# Reshaping a nanobody against an acyl-CoA thioesterase

The surface covered by the nanobody lay across strands and loops of a Bacillales acyl-CoA thioesterase, where hydrophobic side chains mingled with charged ones. Nothing was measured in a laboratory: all structures and outcomes were computed.

Target sequence: MAYSETTIEVRYAETDQMGVVYHANYLAWLEIGRKNFMDDLHLSYYEMEQEGYFMPVLDVSLHYVSPLRYGQNAVVRTWLKGYDGIRTIYGYEVRIEKTGHIALIGETKHACVRKDNFKPVAMRRVLKKWDNKYQELIKAGSEG

Starting nanobody: EVQLVESGGGLVQAGGSLRLSCVASGITKPLYFLAWYRQPPGNERDWVATIPGDKPFYADSVKGRFTVSRDNAKNTLYLQMNSLEPEDTATYYCWDLNTDIWGQGTLVTVSS

Residues are numbered sequentially along each chain, not by an antibody convention. Each trial altered the nanobody and was compared with the baseline, the best design up to that point.

## Trial 1

With phenylalanine in place of Tyr32 and lysine in place of Phe33, the predicted interaction suffered severely. Both CDR1 residues had rested on the target's Leu58, and Phe33 also on its Val113, Phe118 and Pro120. No reliable pose emerged. Burying a charge there was probably costly, though neither replacement was tested alone.

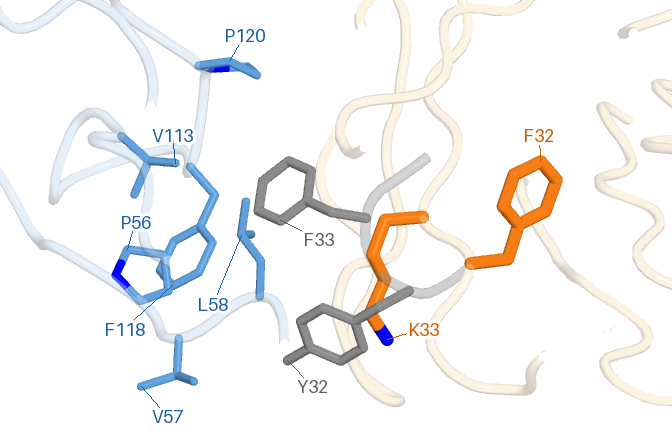
Lys33 and Phe32 overlaid on the earlier pose near target Leu58, Val113, Phe118 and Pro120, with old side chains gray, new ones orange and target residues blue. Only one of the repeated predictions is pictured each time, with dashes for its possible hydrogen bonds; a bond that most other predictions lack is treated as absent in the text.

## Trial 2

Leucine in place of Phe33 was predicted to bind far more weakly than the baseline. The complex could not be modelled with confidence. In this setting, the smaller side chain may have left the target's hydrophobic patch poorly covered.

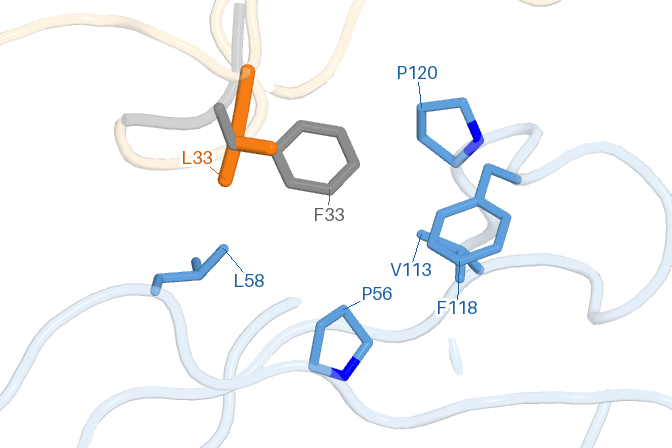
Leucine in place of Phe33, near target Leu58, Val113, Phe118 and Pro120.

## Trial 3

Isoleucine in place of Pro52 moved predicted binding upward. Both residues lay against the target's Phe118, which lost its contact with the binder's Phe33. The branched hydrocarbon perhaps fitted the ring better. This variant became the baseline.

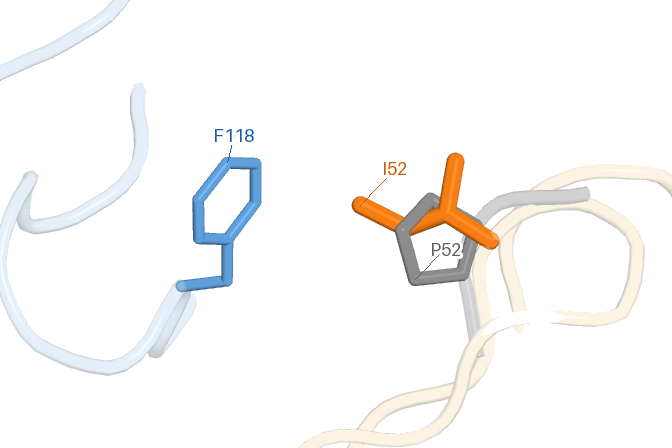
Isoleucine in place of Pro52, beside target Phe118.

## Trial 4

With proline in place of Phe57, predicted recognition was far poorer. The CDR2 phenylalanine had leaned on the target's Asn117 and Phe118, whereas the variant found no dependable pose. Proline restricts the backbone and lacks an amide hydrogen, so it may have distorted the local fold.

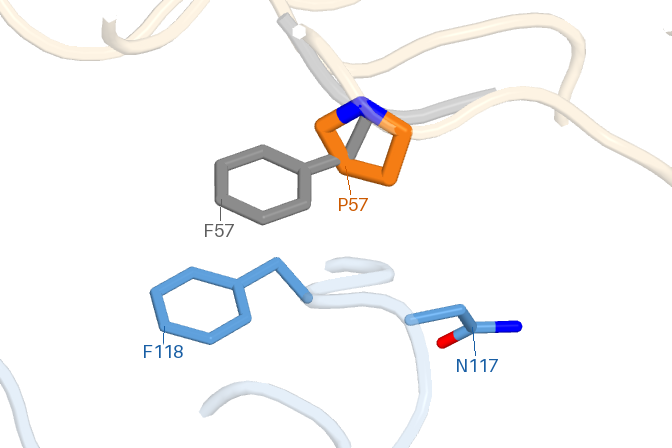
Proline in place of Phe57, near target Asn117 and Phe118.

## Trial 5

Tyrosine in place of Phe57 gave essentially no change in predicted affinity. The ring still met the target's Phe118 but no longer its Asn117, and the hydroxyl brought no evident advantage. The baseline stood.

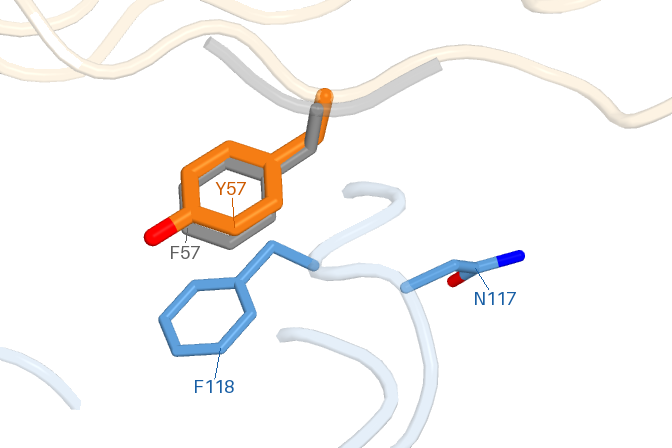
Tyrosine in place of Phe57, near target Asn117 and Phe118.

## Trial 6

With leucine in place of Asn98 and asparagine in place of Thr99, the modelled complex formed more favorably. In CDR3, position 98 gave up hydrogen bonds to the target's Lys109 and Arg87 but stayed against its Leu58 and Lys109. Position 99 still only grazed Arg87. The binder's Leu97 shifted from Leu58 to Arg87, making a backbone hydrogen bond. Leucine plausibly suited the hydrocarbon of Leu58 and the lysine's stem, although credit could not be divided. Both replacements were kept.

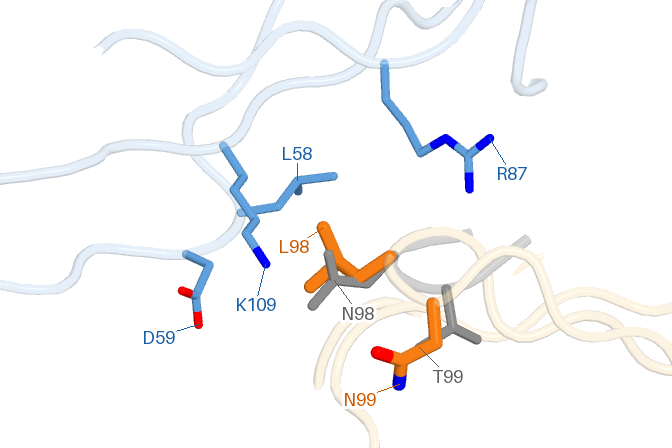
Leu98 and Asn99 near target Leu58, Arg87 and Lys109.

## Trial 7

The predicted interaction suffered greatly with leucine in place of Tyr32. Contact with the target's Leu58 survived, but the binder's Leu97 lost its packing and hydrogen bond with Arg87. The tyrosine may therefore have helped position CDR3.

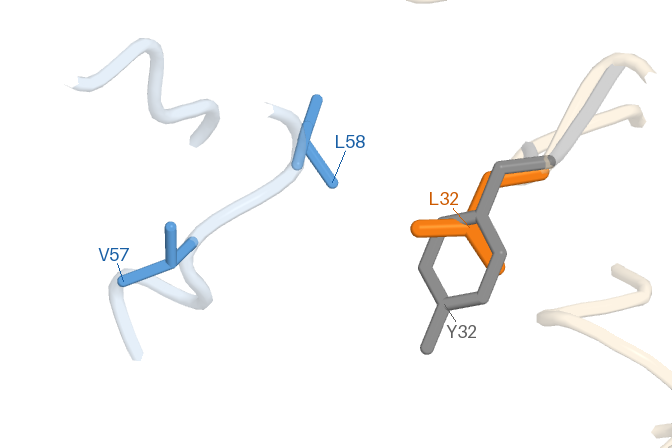
Leucine in place of Tyr32, near target Val57 and Leu58.

## Trial 8

Tyrosine in place of Gly53 was expected to bind much more weakly, and yielded no trustworthy pose. The glycine had made no lasting target contact, so lost contacts offered no explanation. CDR2 may have needed its small size or backbone freedom.

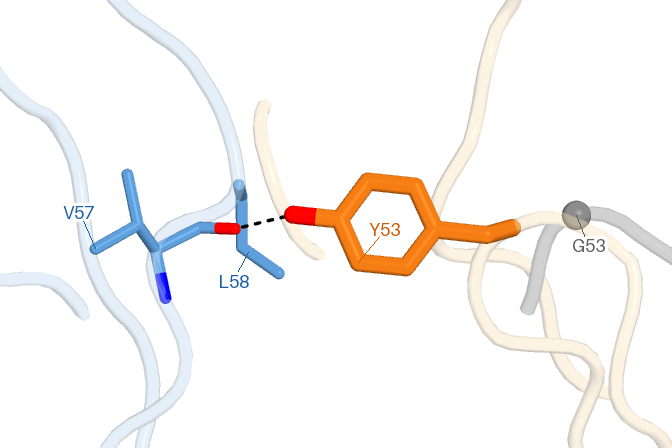
Tyrosine in place of Gly53, near target Val57 and Leu58.

## Trial 9

Tryptophan in place of Thr50, with glutamate in place of Asp100, sent predicted binding sharply downward. Thr50 had skimmed the target's Phe118 and Pro120, while Asp100 had formed a salt bridge with its Arg87. No convincing pose remained. Crowding by tryptophan, the longer acid, or both could have been responsible.

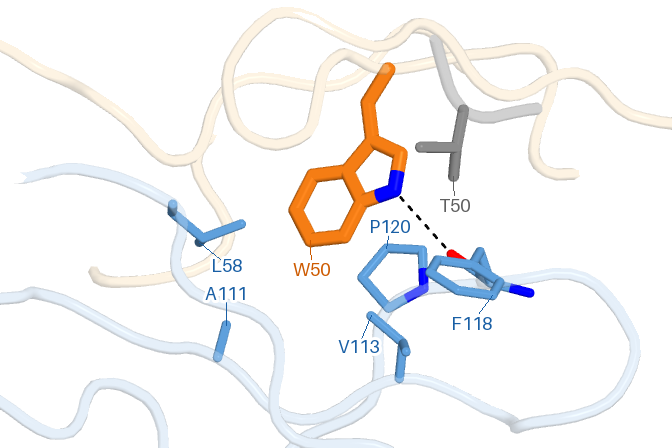
Tryptophan in place of Thr50, near target Phe118 and Pro120.

## Trial 10

With glutamate in place of Ile52 and methionine in place of Leu97, computed recognition was much poorer. Glu52 put a charge against the target's nonpolar Phe118. Met97 kept the target's Ala111 and reached its Pro120 but left Arg87. The binder's Leu98 took over the backbone hydrogen bond, yet Asp100 lost its salt bridge. Either replacement might have done the harm.

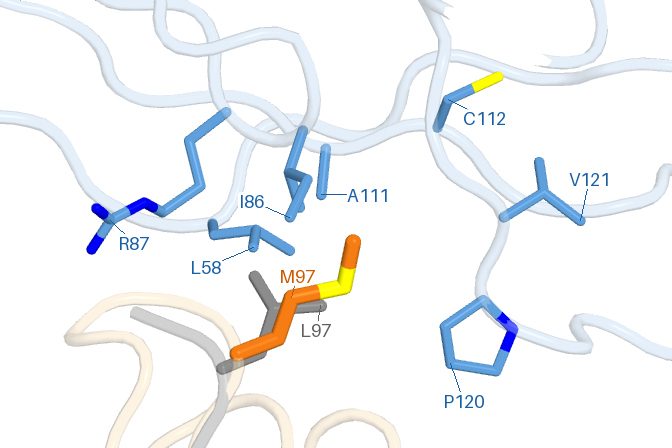
Methionine in place of Leu97, near target Arg87, Ala111 and Pro120.

## Trial 11

Glutamate in place of both Leu97 and Asp100 left predicted affinity about level. The pose, however, changed. Leaving the target's Arg87, Glu97 paired with its Arg125 and Glu100 with its Arg124 and Arg125. The tie thus did not show that the original site tolerated these acids, and the baseline was retained.

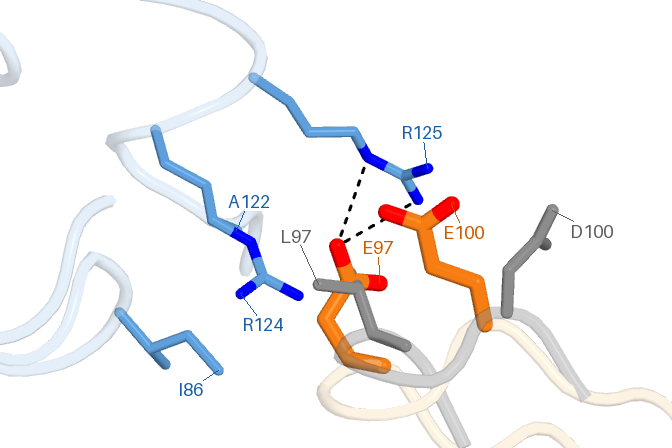
Glu97 and Glu100 near target Ala122, Arg124 and Arg125, with the old binder overlaid on the new pose.

## Trial 12

With tyrosine in place of Lys29 and valine in place of Thr50, modelled binding was less favorable. Tyrosine forfeited a salt bridge to the target's Asp59, and valine, like threonine, only brushed its Phe118 and Pro120. The binder's Leu97 and Asp100 also stopped packing against Arg87. The lost charge pair was a plausible but unisolated cause.

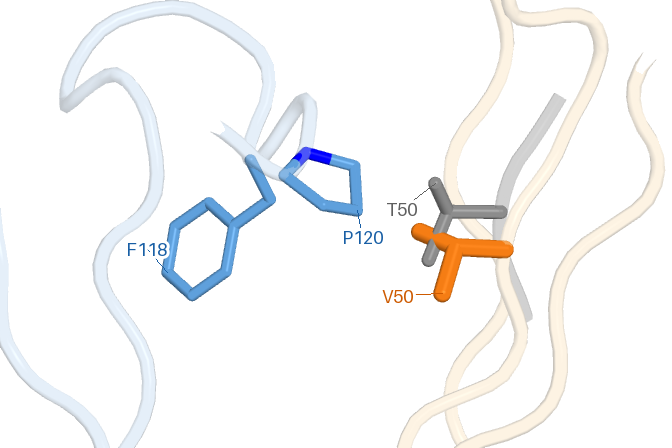
Valine in place of Thr50, near target Phe118 and Pro120.

## Trial 13

The computed interaction suffered with methionine in place of Phe33 and arginine in place of Leu98. Met33 held the target's Leu58 but released Val113 and Pro120, and Arg98 exchanged the target's Lys109 for Asp59. New hydrogen bonds from the binder's Tyr37 and Thr50 apparently could not compensate for changes that included Leu97 leaving the target's Arg87 and Ala111.

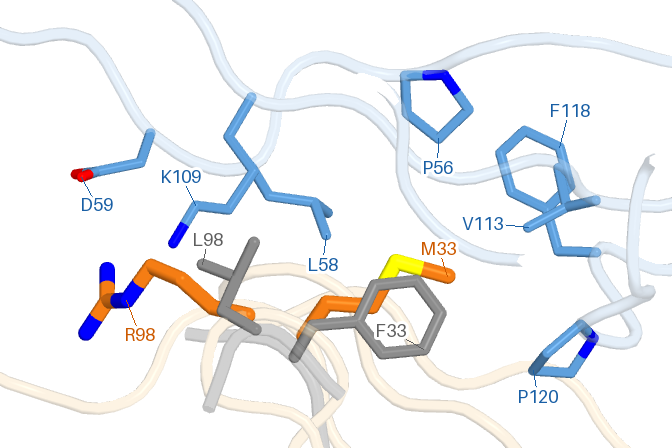
Arg98 and Met33 near target Leu58, Asp59, Lys109 and Val113.

## Trial 14

Serine in place of Phe33, with arginine in place of Leu98, was predicted to bind more weakly than the baseline. Ser33 scarcely reached the target's Leu58. Arg98 formed a salt bridge with the target's Asp59, but the binder's Leu97 again left Arg87 and Ala111. That recurrence suggested, without proving, that arginine displaced CDR3.

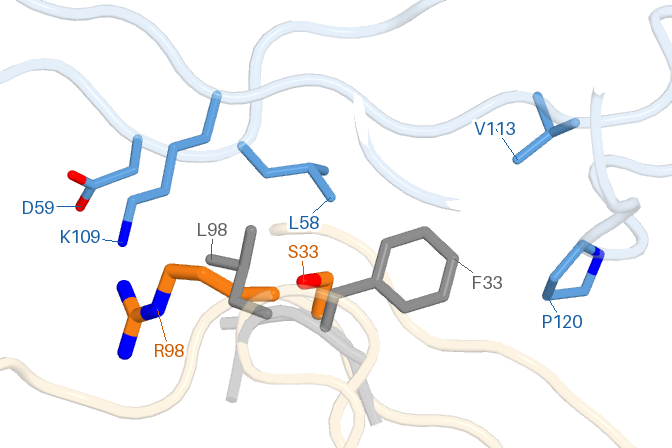
Arg98 and Ser33 near target Leu58, Asp59 and Lys109.

## Trial 15

Lysine in place of Leu97, with tryptophan in place of Asp100, drove predicted binding steeply downward, leaving no credible pose. Both original residues had engaged the target's Arg87. Adding a positive charge beside it while removing its acidic partner was probably unfavorable.

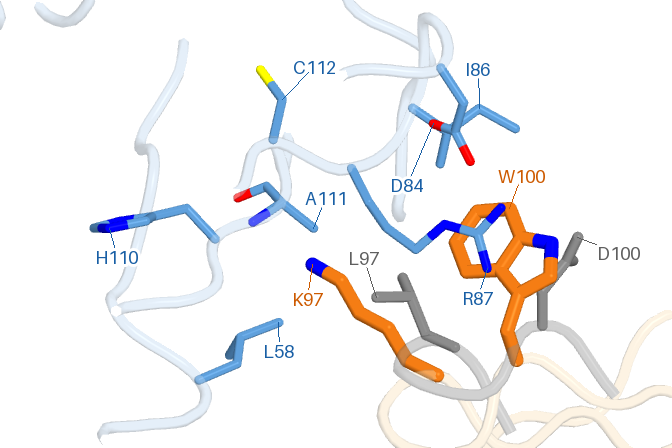
Lys97 and Trp100 overlaid on the earlier pose near target Arg87 and Ala111.

## Trial 16

With methionine in place of Tyr32 and glutamate in place of Asp100, predicted recognition was far poorer. The originals had met the target's Leu58 and Arg87, respectively; the variant could not be placed reliably. Losing the tyrosine might have sufficed, as in trial 7, so glutamate's share remained unclear.

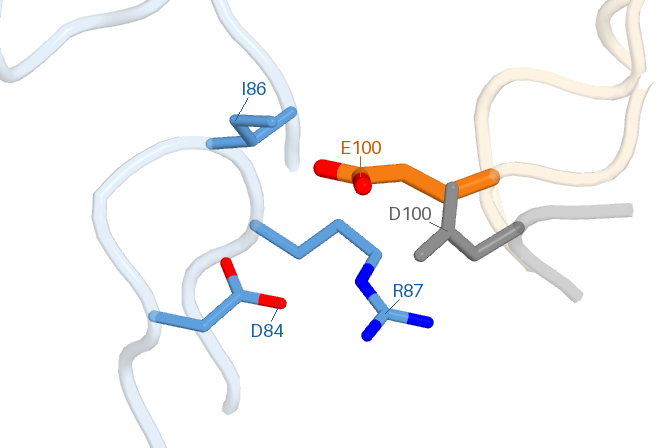
Glutamate in place of Asp100, near target Asp84, Ile86 and Arg87.

## Trial 17

Alanine in place of Leu31, with leucine in place of Phe33, gave a gain in predicted affinity. Neither residue at position 31 made steady target contact. Leu33 retained only the target's Leu58, but the binder's Leu97 reached Pro120, and Thr50 hydrogen-bonded to the backbone of Phe118. Leu33 had fared very badly in trial 2, so its effect apparently depended on Ala31, the intervening replacements, or both. The pair was carried forward.

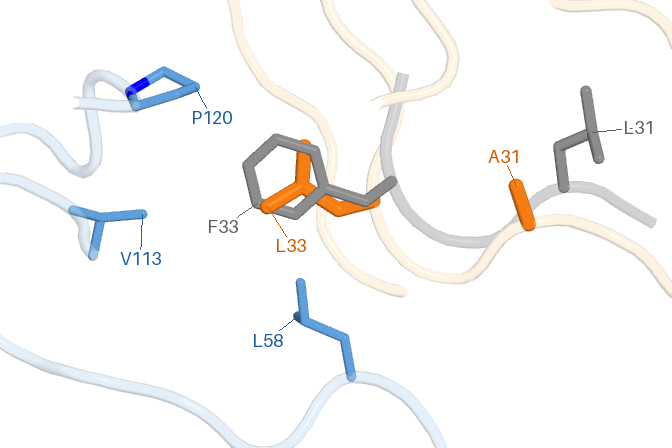
Leu33 and Ala31 near target Leu58, Val113 and Pro120.

## Trial 18

With glycine in place of Phe57, the modelled complex was more favorable. Position 57 now hardly met the target's Asn117 and Phe118, but the binder's Thr50 settled against Phe118 and Ile52 reached Val113. Removing the ring may have let CDR2 sit closer. Glycine was kept.

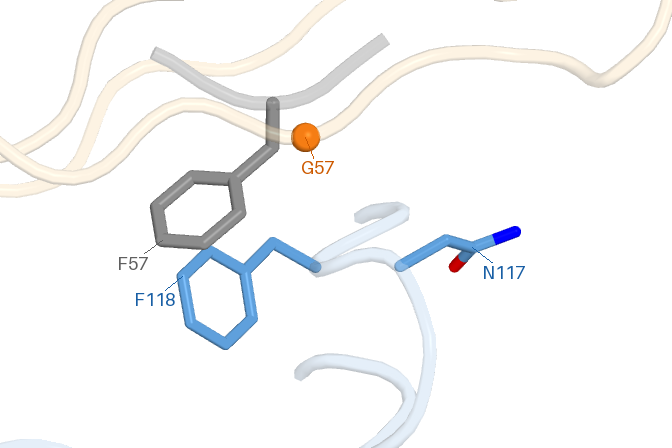
Glycine in place of Phe57, near target Asn117 and Phe118.

## What the target wanted

The best design came from trial 18 and carried Ala31, Leu33, Ile52, Gly57, Leu98 and Asn99. Its interface was modelled with confidence, and its predicted binding far exceeded the starting nanobody's.

Final nanobody: EVQLVESGGGLVQAGGSLRLSCVASGITKPAYLLAWYRQPPGNERDWVATIIGDKPGYADSVKGRFTVSRDNAKNTLYLQMNSLEPEDTATYYCWDLLNDIWGQGTLVTVSS

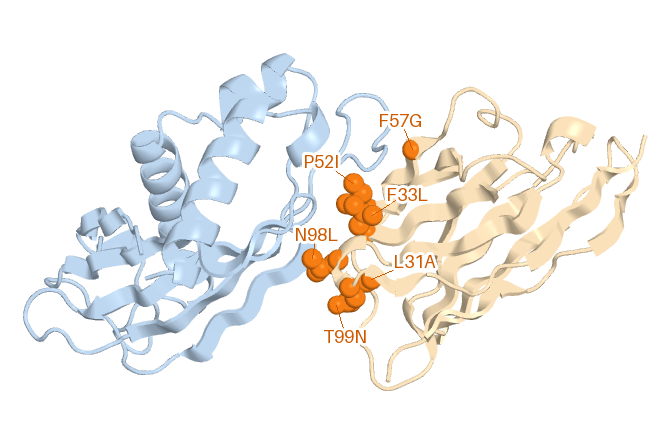
The final complex, with the target pale blue, the binder pale orange and side chains differing from the start as orange spheres.

The predictions favored a close hydrophobic fit with a few polar anchors. The binder's Tyr32, Leu33 and Leu98 covered the target's Leu58, with tyrosine preferred at 32 and leucine at 33 dependent on context. Around the target's Phe118, they favored a branched hydrophobe at binder position 52, a hydrogen-bonding threonine at 50 and glycine at 57, with Lys55 also in contact. The binder's Trp47, Trp95 and Leu97 met the target's Pro120, though neither tryptophan was varied. The target's Arg87 was held by the backbone of Leu97 and the acid of Asp100.

The predictions disfavored proline at binder position 57, tyrosine at 53 and leucine at 32. Less certainly, because these came in pairs, they argued against bulk at 50, charges at 33, 52 or 98, and replacements that broke the salt bridge with the target's Arg87.